# Mutating a minibinder against a DUF6916 family protein

The target is a DUF6916 family protein from Bacterioplanoides.

Target sequence: MDYSLFKSVEGQTFHLADFTPDILTLKEVSDKNINGQWYTFSLLFSSNNNSLSQATYQLSHPELGKLDVFLVPIGKYYPDCDEMVYECVFNLPADDA

Starting binder: QPESSNEYLKENPEIYQRASDKIDERLEKLKKEAGLDDEEGYEEYIARARQIVRETILEVLSQ

This is the structural model for those sequences.
Amino acid sequence: MDYSLFKSVEGQTFHLADFTPDILTLKEVSDKNINGQWYTFSLLFSSNNNSLSQATYQLSHPELGKLDVFLVPIGKYYPDCDEMVYECVFNLPADDA
Amino acid sequence: QPESSNEYLKENPEIYQRASDKIDERLEKLKKEAGLDDEEGYEEYIARARQIVRETILEVLSQ
Repeated sequence: MDYSLFKSVEGQTFHLADFTPDILTLKEVSDKNINGQWYTFSLLFSSNNNSLSQATYQLSHPELGKLDVFLVPIGKYYPDCDEMVYECVFNLPADDA
Repeated sequence: QPESSNEYLKENPEIYQRASDKIDERLEKLKKEAGLDDEEGYEEYIARARQIVRETILEVLSQ
């Protein structure tokens, strides 16, 4: 799973890998930061499910398949917003082939 | 060696818990300091919160 794949699906929905139809919308893929042999970027998700605790979840997407993500609840974007936003950080080895 | 930070945290419960605890502490502090009620304040809070999460995870992964 790499940065360009996530950029290609920015704005699309992901499903929690369970039998309930909870969804997360990928609101933003951050710019990537390269540091030697590693690069970092993060994903900002939103969801009407405002009760997801800080934990690792399995998500699914029709193009990306299944992925494990550590989600951090950040807060609501507006005071009256029903949606919660969640941050997920990726730190991946850079390809230096 | 794990392929990503998410896989590494999943495989290492003690490191996972340390990252989780630090994030909780730092975000709670930020919320108390933010003190804003309008849309402008929330946008700045979100940007700072995302930065804290990224920095904290990278910090823990480097330990």

All structures and outcomes here are computed predictions, not experimental measurements.

1. The first variant combines S5H and R50N. In helix 1, S5 hydrogen-bonds to the backbone of the target's V89 and N91. In helix 3, R50 forms salt bridges with the target's E28 and E87, hydrogen-bonds to S42 and rests on L44. The variant is predicted to engage the target far less strongly than the starting design. H5 still bonds to the backbone, but N50 reaches only E87. Putting a short, neutral side chain against an acidic patch is the likelier cause.

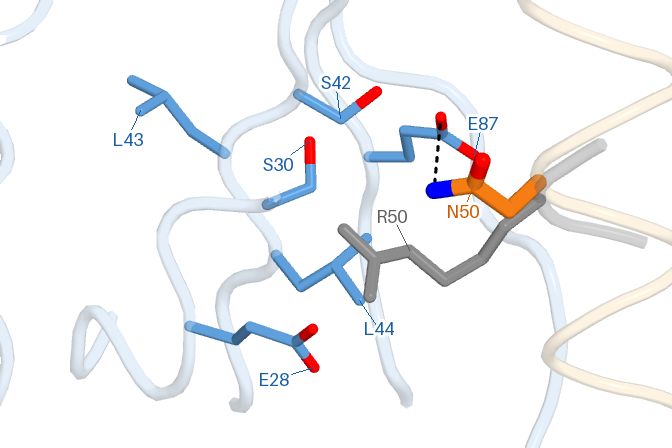
R50N near the target's E28, S42, L44 and E87, with the old side chain gray, the new one orange and target residues blue. Throughout, dashed lines are the polar contacts of just the one model drawn; the text counts only contacts that most of the models share.

2. Next come E3L and Y42F. E3, in the binder's opening loop, only grazes the target, while Y42 in helix 3 lies against the target's Y77, Y78 and P79 loop. Predicted binding is about the same, and neither mutation is kept. L3 stays peripheral and F42 packs only on P79, suggesting that the tyrosine hydroxyl is dispensable.

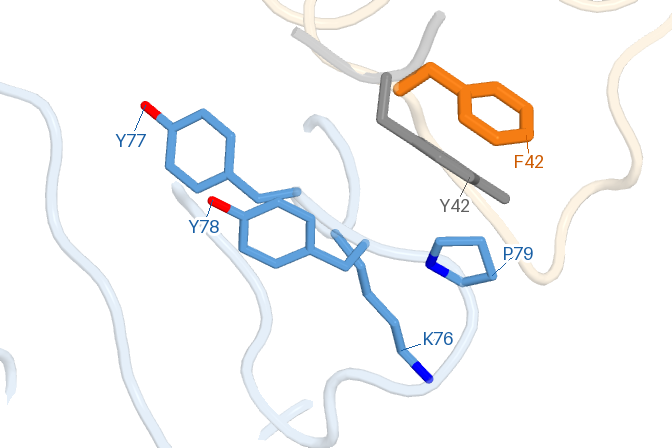
Y42F beside the target's Y77, Y78 and P79.

3. This variant pairs N6S with L58E. N6 in helix 1 hydrogen-bonds to the backbone of the target's F70 and V89, and L58 in helix 3 packs on its T40 and N91. The modelled interaction is weakened. S6 bonds to F70 but no longer to V89, and E58 makes little contact. Serine may be too short to span the strands, though the lost leucine packing could also matter.

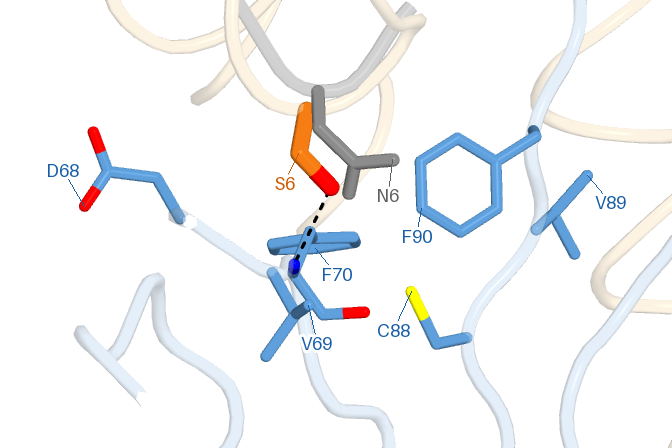
N6S with the target's V69, F70 and V89.

4. Y16L and S20M both fall in helix 2, where Y16 packs on the target's F70 and S20 hydrogen-bonds to its Q54. The prediction comes out better, making this the best design so far. L16 stays on F70, while M20 keeps a backbone bond to Q54 and packs on both Q54 and F70. More hydrophobic cover for that ring is a plausible benefit.

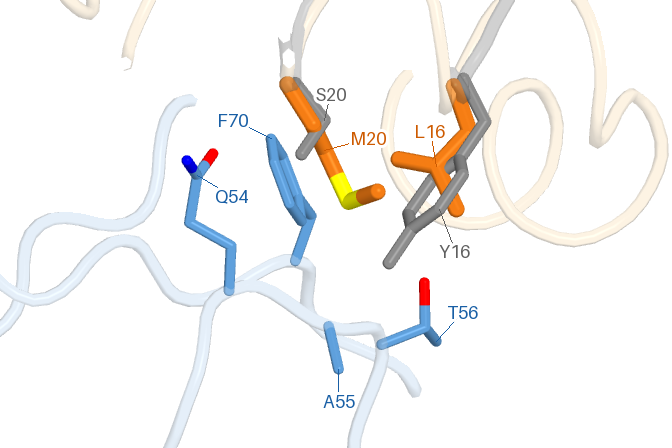
Y16L and S20M around the target's Q54 and F70.

5. Now come S5T, I23Q and L61H. S5 bonds to the target's V89 and N91, I23 in helix 2 packs on its Q54, F70 and V72, and L61 at the end of helix 3 brushes N91. Predicted engagement is far weaker than for the best design so far. T5 loses the V89 bond, and Q23 retains only Q54. H61 gains contacts with the target's W38 and N91, apparently too little to offset the lost bond and hydrophobic packing.

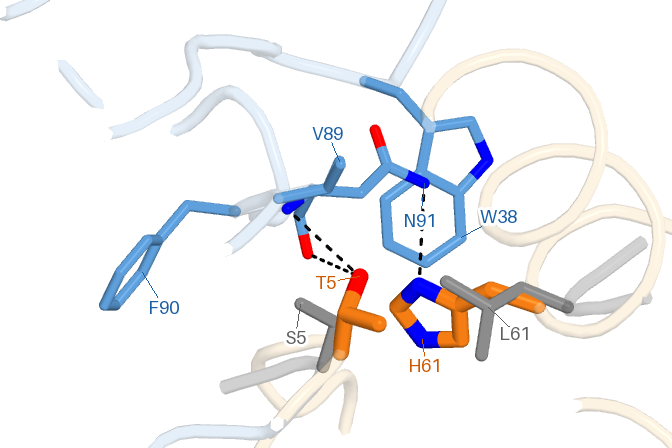
S5T and L61H near the target's W38, V89 and N91.

6. This variant carries E3K, D24S and S62T. E3 skims the target, D24 in helix 2 hydrogen-bonds to the target's Q54, and S62 near the binder's C-terminus has no lasting contact. It is expected to bind about equally well and is set aside. S24 preserves the bond, so a charge seems unnecessary there, and the other two positions remain marginal.

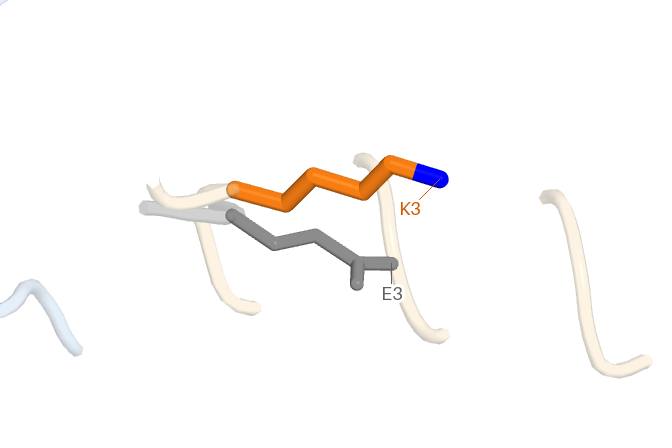
E3K, with no target residue near enough to draw.

7. S5N, A19V and E43L span all three helices. S5 bonds to the target's backbone, A19 makes no consistent contact, and E43 just reaches the target's Y78. The predicted interaction is strengthened, and this becomes the best design so far. N5 bonds to the target's V89 and N91 and packs on F90, V19 joins the cluster on F70, and L43 meets Y77. Added packing on aromatic residues may explain the gain, even though the binder's Y45 lets go of the target's I74.

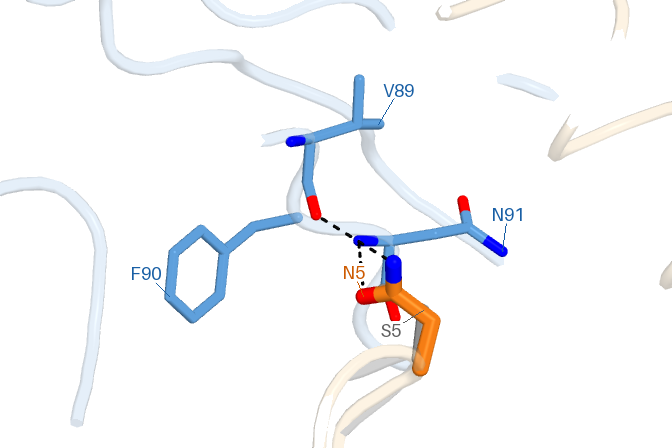
S5N along the target's V89, F90 and N91.

8. The next mutations are L16I, I23L and Y45L. L16 and I23 both touch the target's F70, with I23 also on Q54 and V72, while Y45 in helix 3 grazes I74. The predicted result is far worse, and the binder cannot be placed reliably. With no new contacts to inspect, the cause is unclear, but even swaps between hydrophobic residues might upset the fit or the binder's own fold.

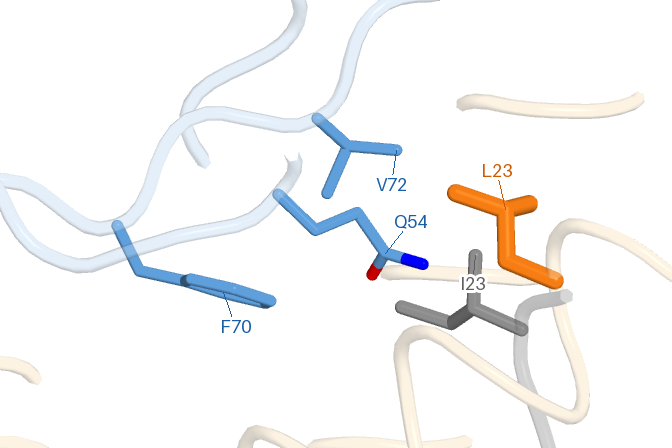
I23L overlaid on the earlier design's pose, with the target's Q54, F70 and V72.

9. Here N6D joins D24S and L27M. N6 bonds to the backbone of the target's F70 and V89, D24 bonds to Q54, and L27 in helix 2 lightly touches V72 and P73. Engagement is predicted to be far weaker. S24 keeps its bond and M27 stays marginal, but D6 loses its bonds, and the binder's L9 and K10 lose contacts too. Aspartate is the main suspect: it cannot donate hydrogen bonds as asparagine does, and it brings negative charge near the target's D68.

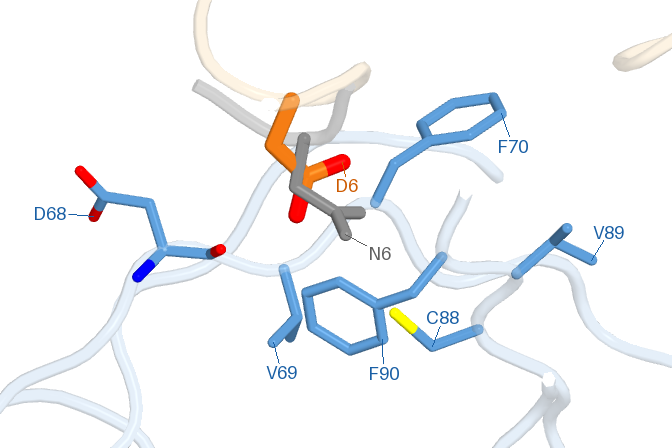
N6D among the target's D68, F70 and V89.

10. L9M and R50L change a helix 1 contact with the target's F70 and the arginine that pairs with its E28 and E87. This variant is expected to bind far worse, and no dependable binding position emerges. Leucine can form neither salt bridges nor side-chain hydrogen bonds, which probably matters at position 50, although L9M may contribute.

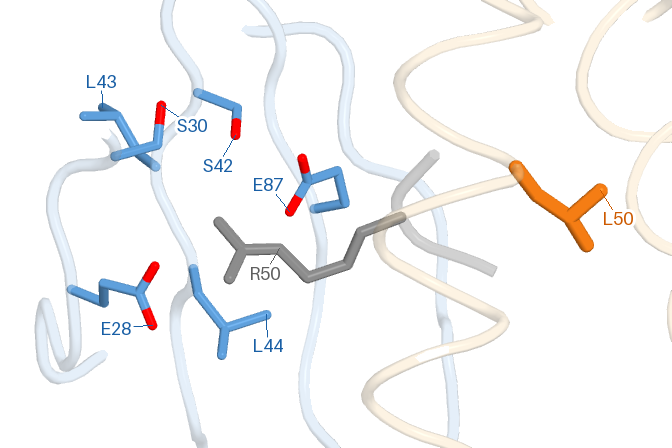
R50L overlaid on the earlier design's pose, near the target's E28, S42 and E87.

11. This variant has L16A and R54T. L16 rests on the target's F70, and R54 in helix 3 rests on its T40 and V89. The modelled interaction is roughly preserved, and the best design so far stands. A16 loses contact and T54 keeps only V89, while the binder's Y45 returns to the target's I74. That may compensate, or neither large side chain may be essential.

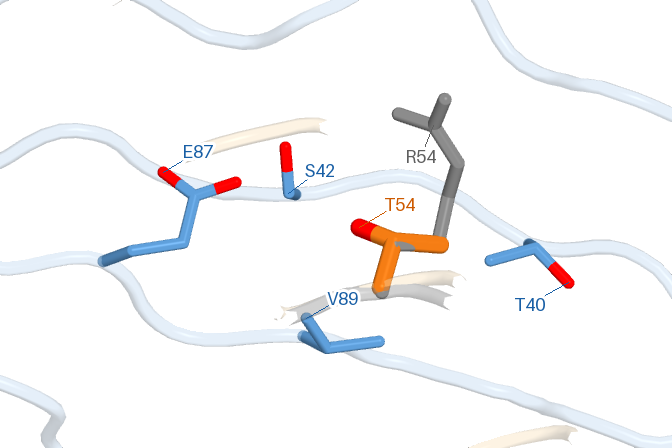
R54T near the target's T40, E87 and V89.

12. N5D, Y45V and R50M come together. N5 bonds to the target's V89 and N91, Y45 brushes its I74, and R50 pairs with its E28 and E87. The prediction is far worse, with no trustworthy placement of the binder. Losing the arginine's charge fits the earlier results, but losing the hydrogen-bond donor at position 5 or the ring at 45 could add to the damage.

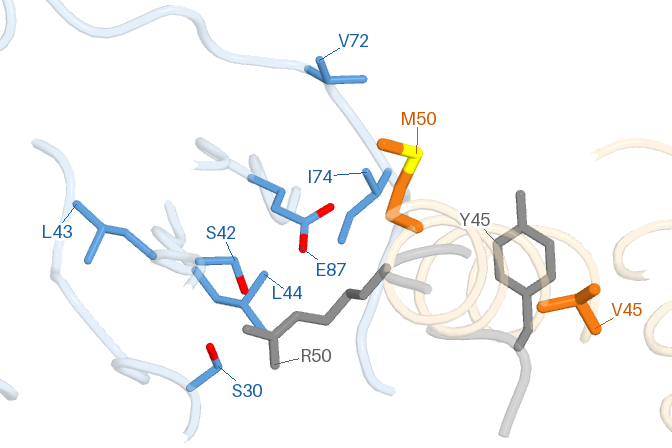
R50M and Y45V near the target's L44, I74 and E87.

13. Y42V and L43Q alter neighbors in helix 3. Y42 lies along the target's loop from K76 to P79, and L43 touches Y77. The variant is predicted to engage far less strongly, and its position on the target is uncertain. Since phenylalanine was tolerated at 42, this loop may need a broad ring, a hydrophobic neighbor, or both.

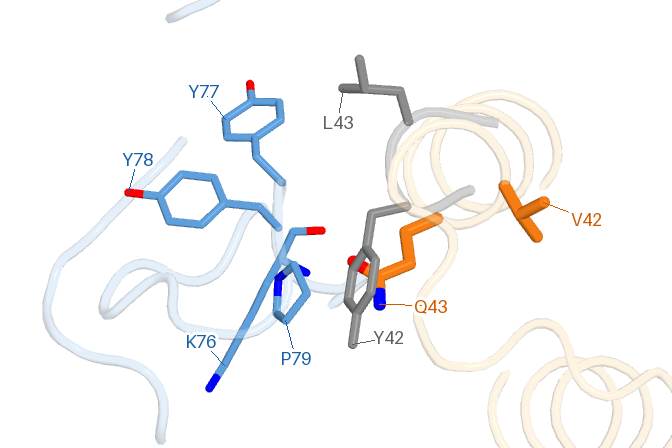
Y42V and L43Q overlaid on the earlier design's pose, beside the target's K76 to P79.

14. I57V and L58M sit late in helix 3, where I57 packs on the target's F70 and V89, and L58 on its N91. Expected binding is about unchanged, so neither is carried forward. V57 retains the same partners, and M58 touches both T40 and N91 on the target. These positions seem to accept modest changes in hydrophobic shape.

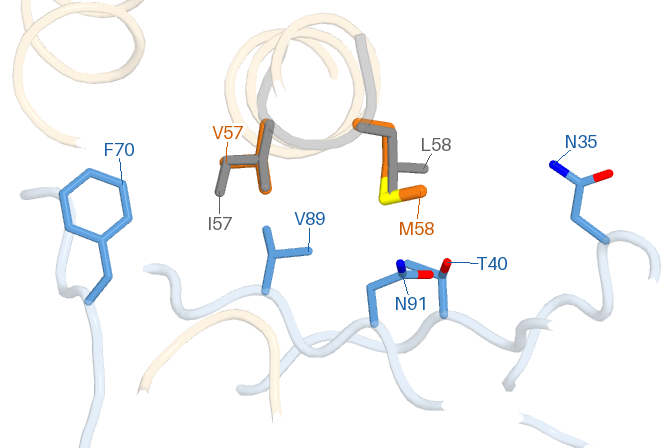
I57V and L58M with the target's T40, F70, V89 and N91.

15. Next are L16R, Y42K and R50Y, replacing the residues that face the target's F70, its K76 to P79 loop and its E28 and E87, respectively. The predicted interaction is weakened. R16 still packs on F70, but K42 leaves the loop. Y50 makes no salt bridges, instead packing on the target's L44, I74, V85 and E87. That packing might explain why the drop is smaller than in the other variants lacking R50.

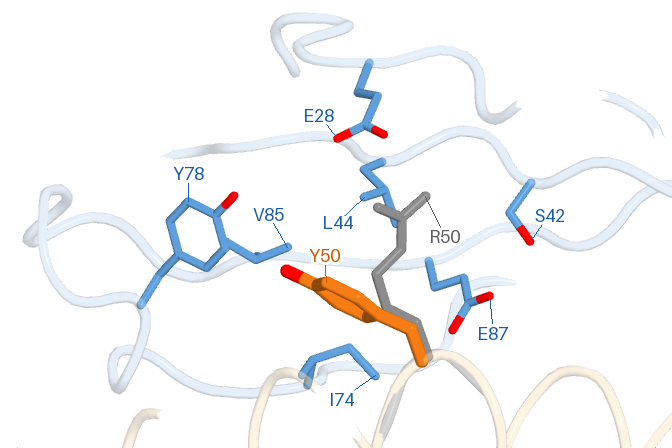
R50Y among the target's E28, L44, I74, V85 and E87.

16. This variant makes P2W and K10Y. P2 in the opening loop touches the target's P93, and K10 in helix 1 packs on its T56 and forms a salt bridge with D68. The prediction is worse. W2 finds no stable partner, and Y10 keeps only T56. The missing salt bridge is a likely reason, though the proline contact is gone too.

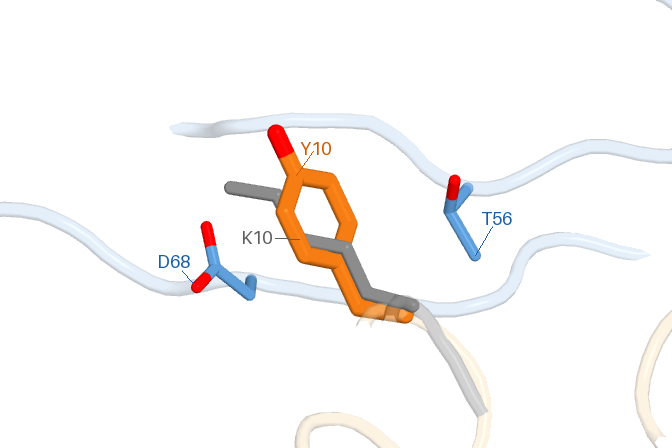
K10Y beside the target's T56 and D68.

17. Now come N5A, E39R and I46W. N5 bonds to the target's backbone, while in helix 3, E39 touches the target's Y78 and I46 packs on its I74, Y77 and V85. Predicted engagement is weaker. A5 and R39 largely disengage. W46 spreads onto the target's G75 and K76, but the binder's R50 loses its links to S42 and E87. The bulky ring may be crowding the arginine, and the lost bonds at position 5 probably hurt as well.

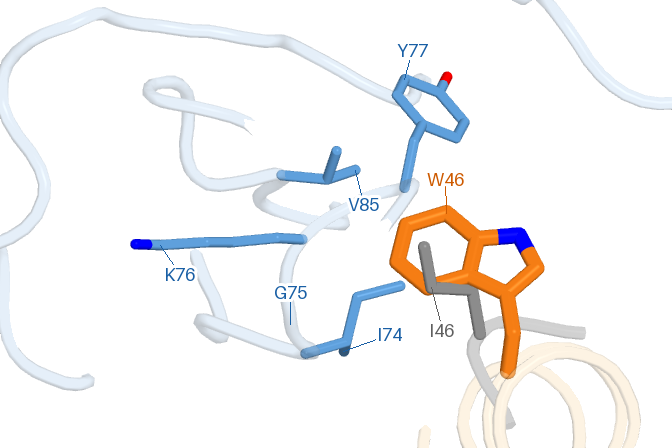
I46W against the target's I74, G75, K76, Y77 and V85.

18. N5I and L9I both change helix 1, where N5 bonds to the target's V89 and N91 and L9 rests on its F70. The variant is expected to bind worse. I9 keeps its contact, whereas I5 merely packs on N91. Lost hydrogen bonding is the simplest explanation, though isoleucine also suits a helix less well than leucine does.

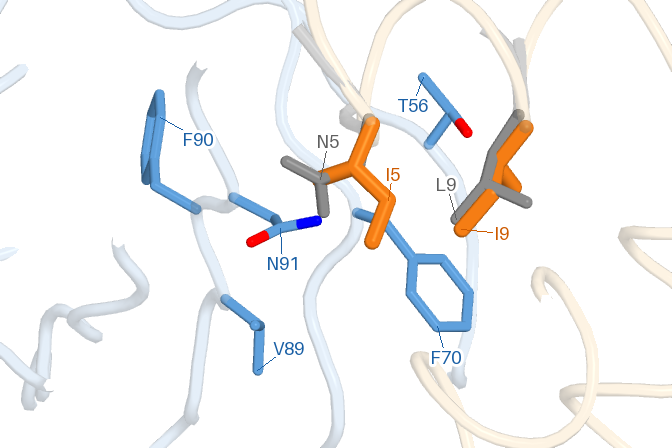
N5I and L9I near the target's F70, V89 and N91.

19. This variant combines S4T and K10R. S4 in the opening loop skims the target's N91 and L92, and K10 contacts its T56 and D68. The modelled interaction is strengthened, and both mutations are kept. T4 packs on the target's F90 and L92, R10 maintains the D68 salt bridge, and the binder's L16 now reaches T56. Threonine's extra methyl group and arginine's broader charged tip could each help.

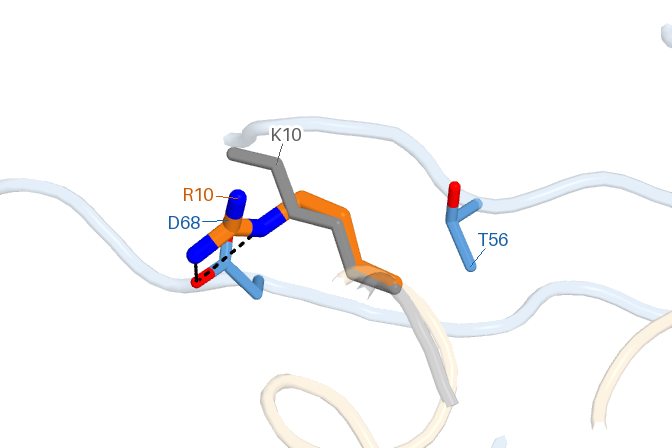
K10R with the target's T56 and D68.

Variant 19 is the best design overall, carrying S4T, S5N, K10R, Y16L, A19V, S20M and E43L. It is predicted to bind far better than the starting design, with a confidently modelled interface.

Final binder: QPETNNEYLRENPEILQRVMDKIDERLEKLKKEAGLDDEEGYLEYIARARQIVRETILEVLSQ

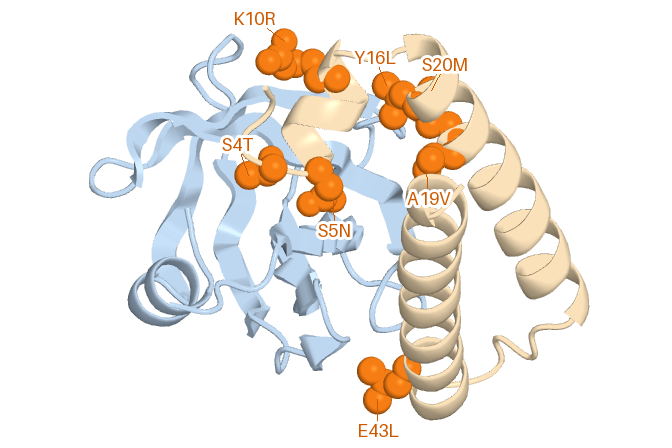
The final complex, with the target pale blue, the binder pale orange and side chains that differ from the start as orange spheres.

So what does this target want? Because the mutations came in groups, each residue's role is an inference. The predictions favor positive charge opposite the target's acidic residues: arginine at binder position 50 for E28 and E87, and arginine or lysine at 10 for D68. They also favor asparagines at binder positions 5 and 6, bonding to the backbone of the target's F70, V89 and N91, with threonine at 4 packing alongside.

Around the target's F70, V72 and V89, the preference is for hydrophobic side chains, supplied by the binder's L9, V19, M20, I23, V53 and I57. Binder positions 16, 24 and 54 look more forgiving. For the target's I74 and the loop beyond it, the predictions favor an aromatic ring at binder position 42, leucine at 43 and isoleucine at 46.

The changes to avoid are those that recur in variants predicted to bind worse: replacing the binder's R50, putting aspartate at 5 or 6, and removing the ring at 42. Replacing I23 or Y45 also calls for caution, even with another hydrophobic residue.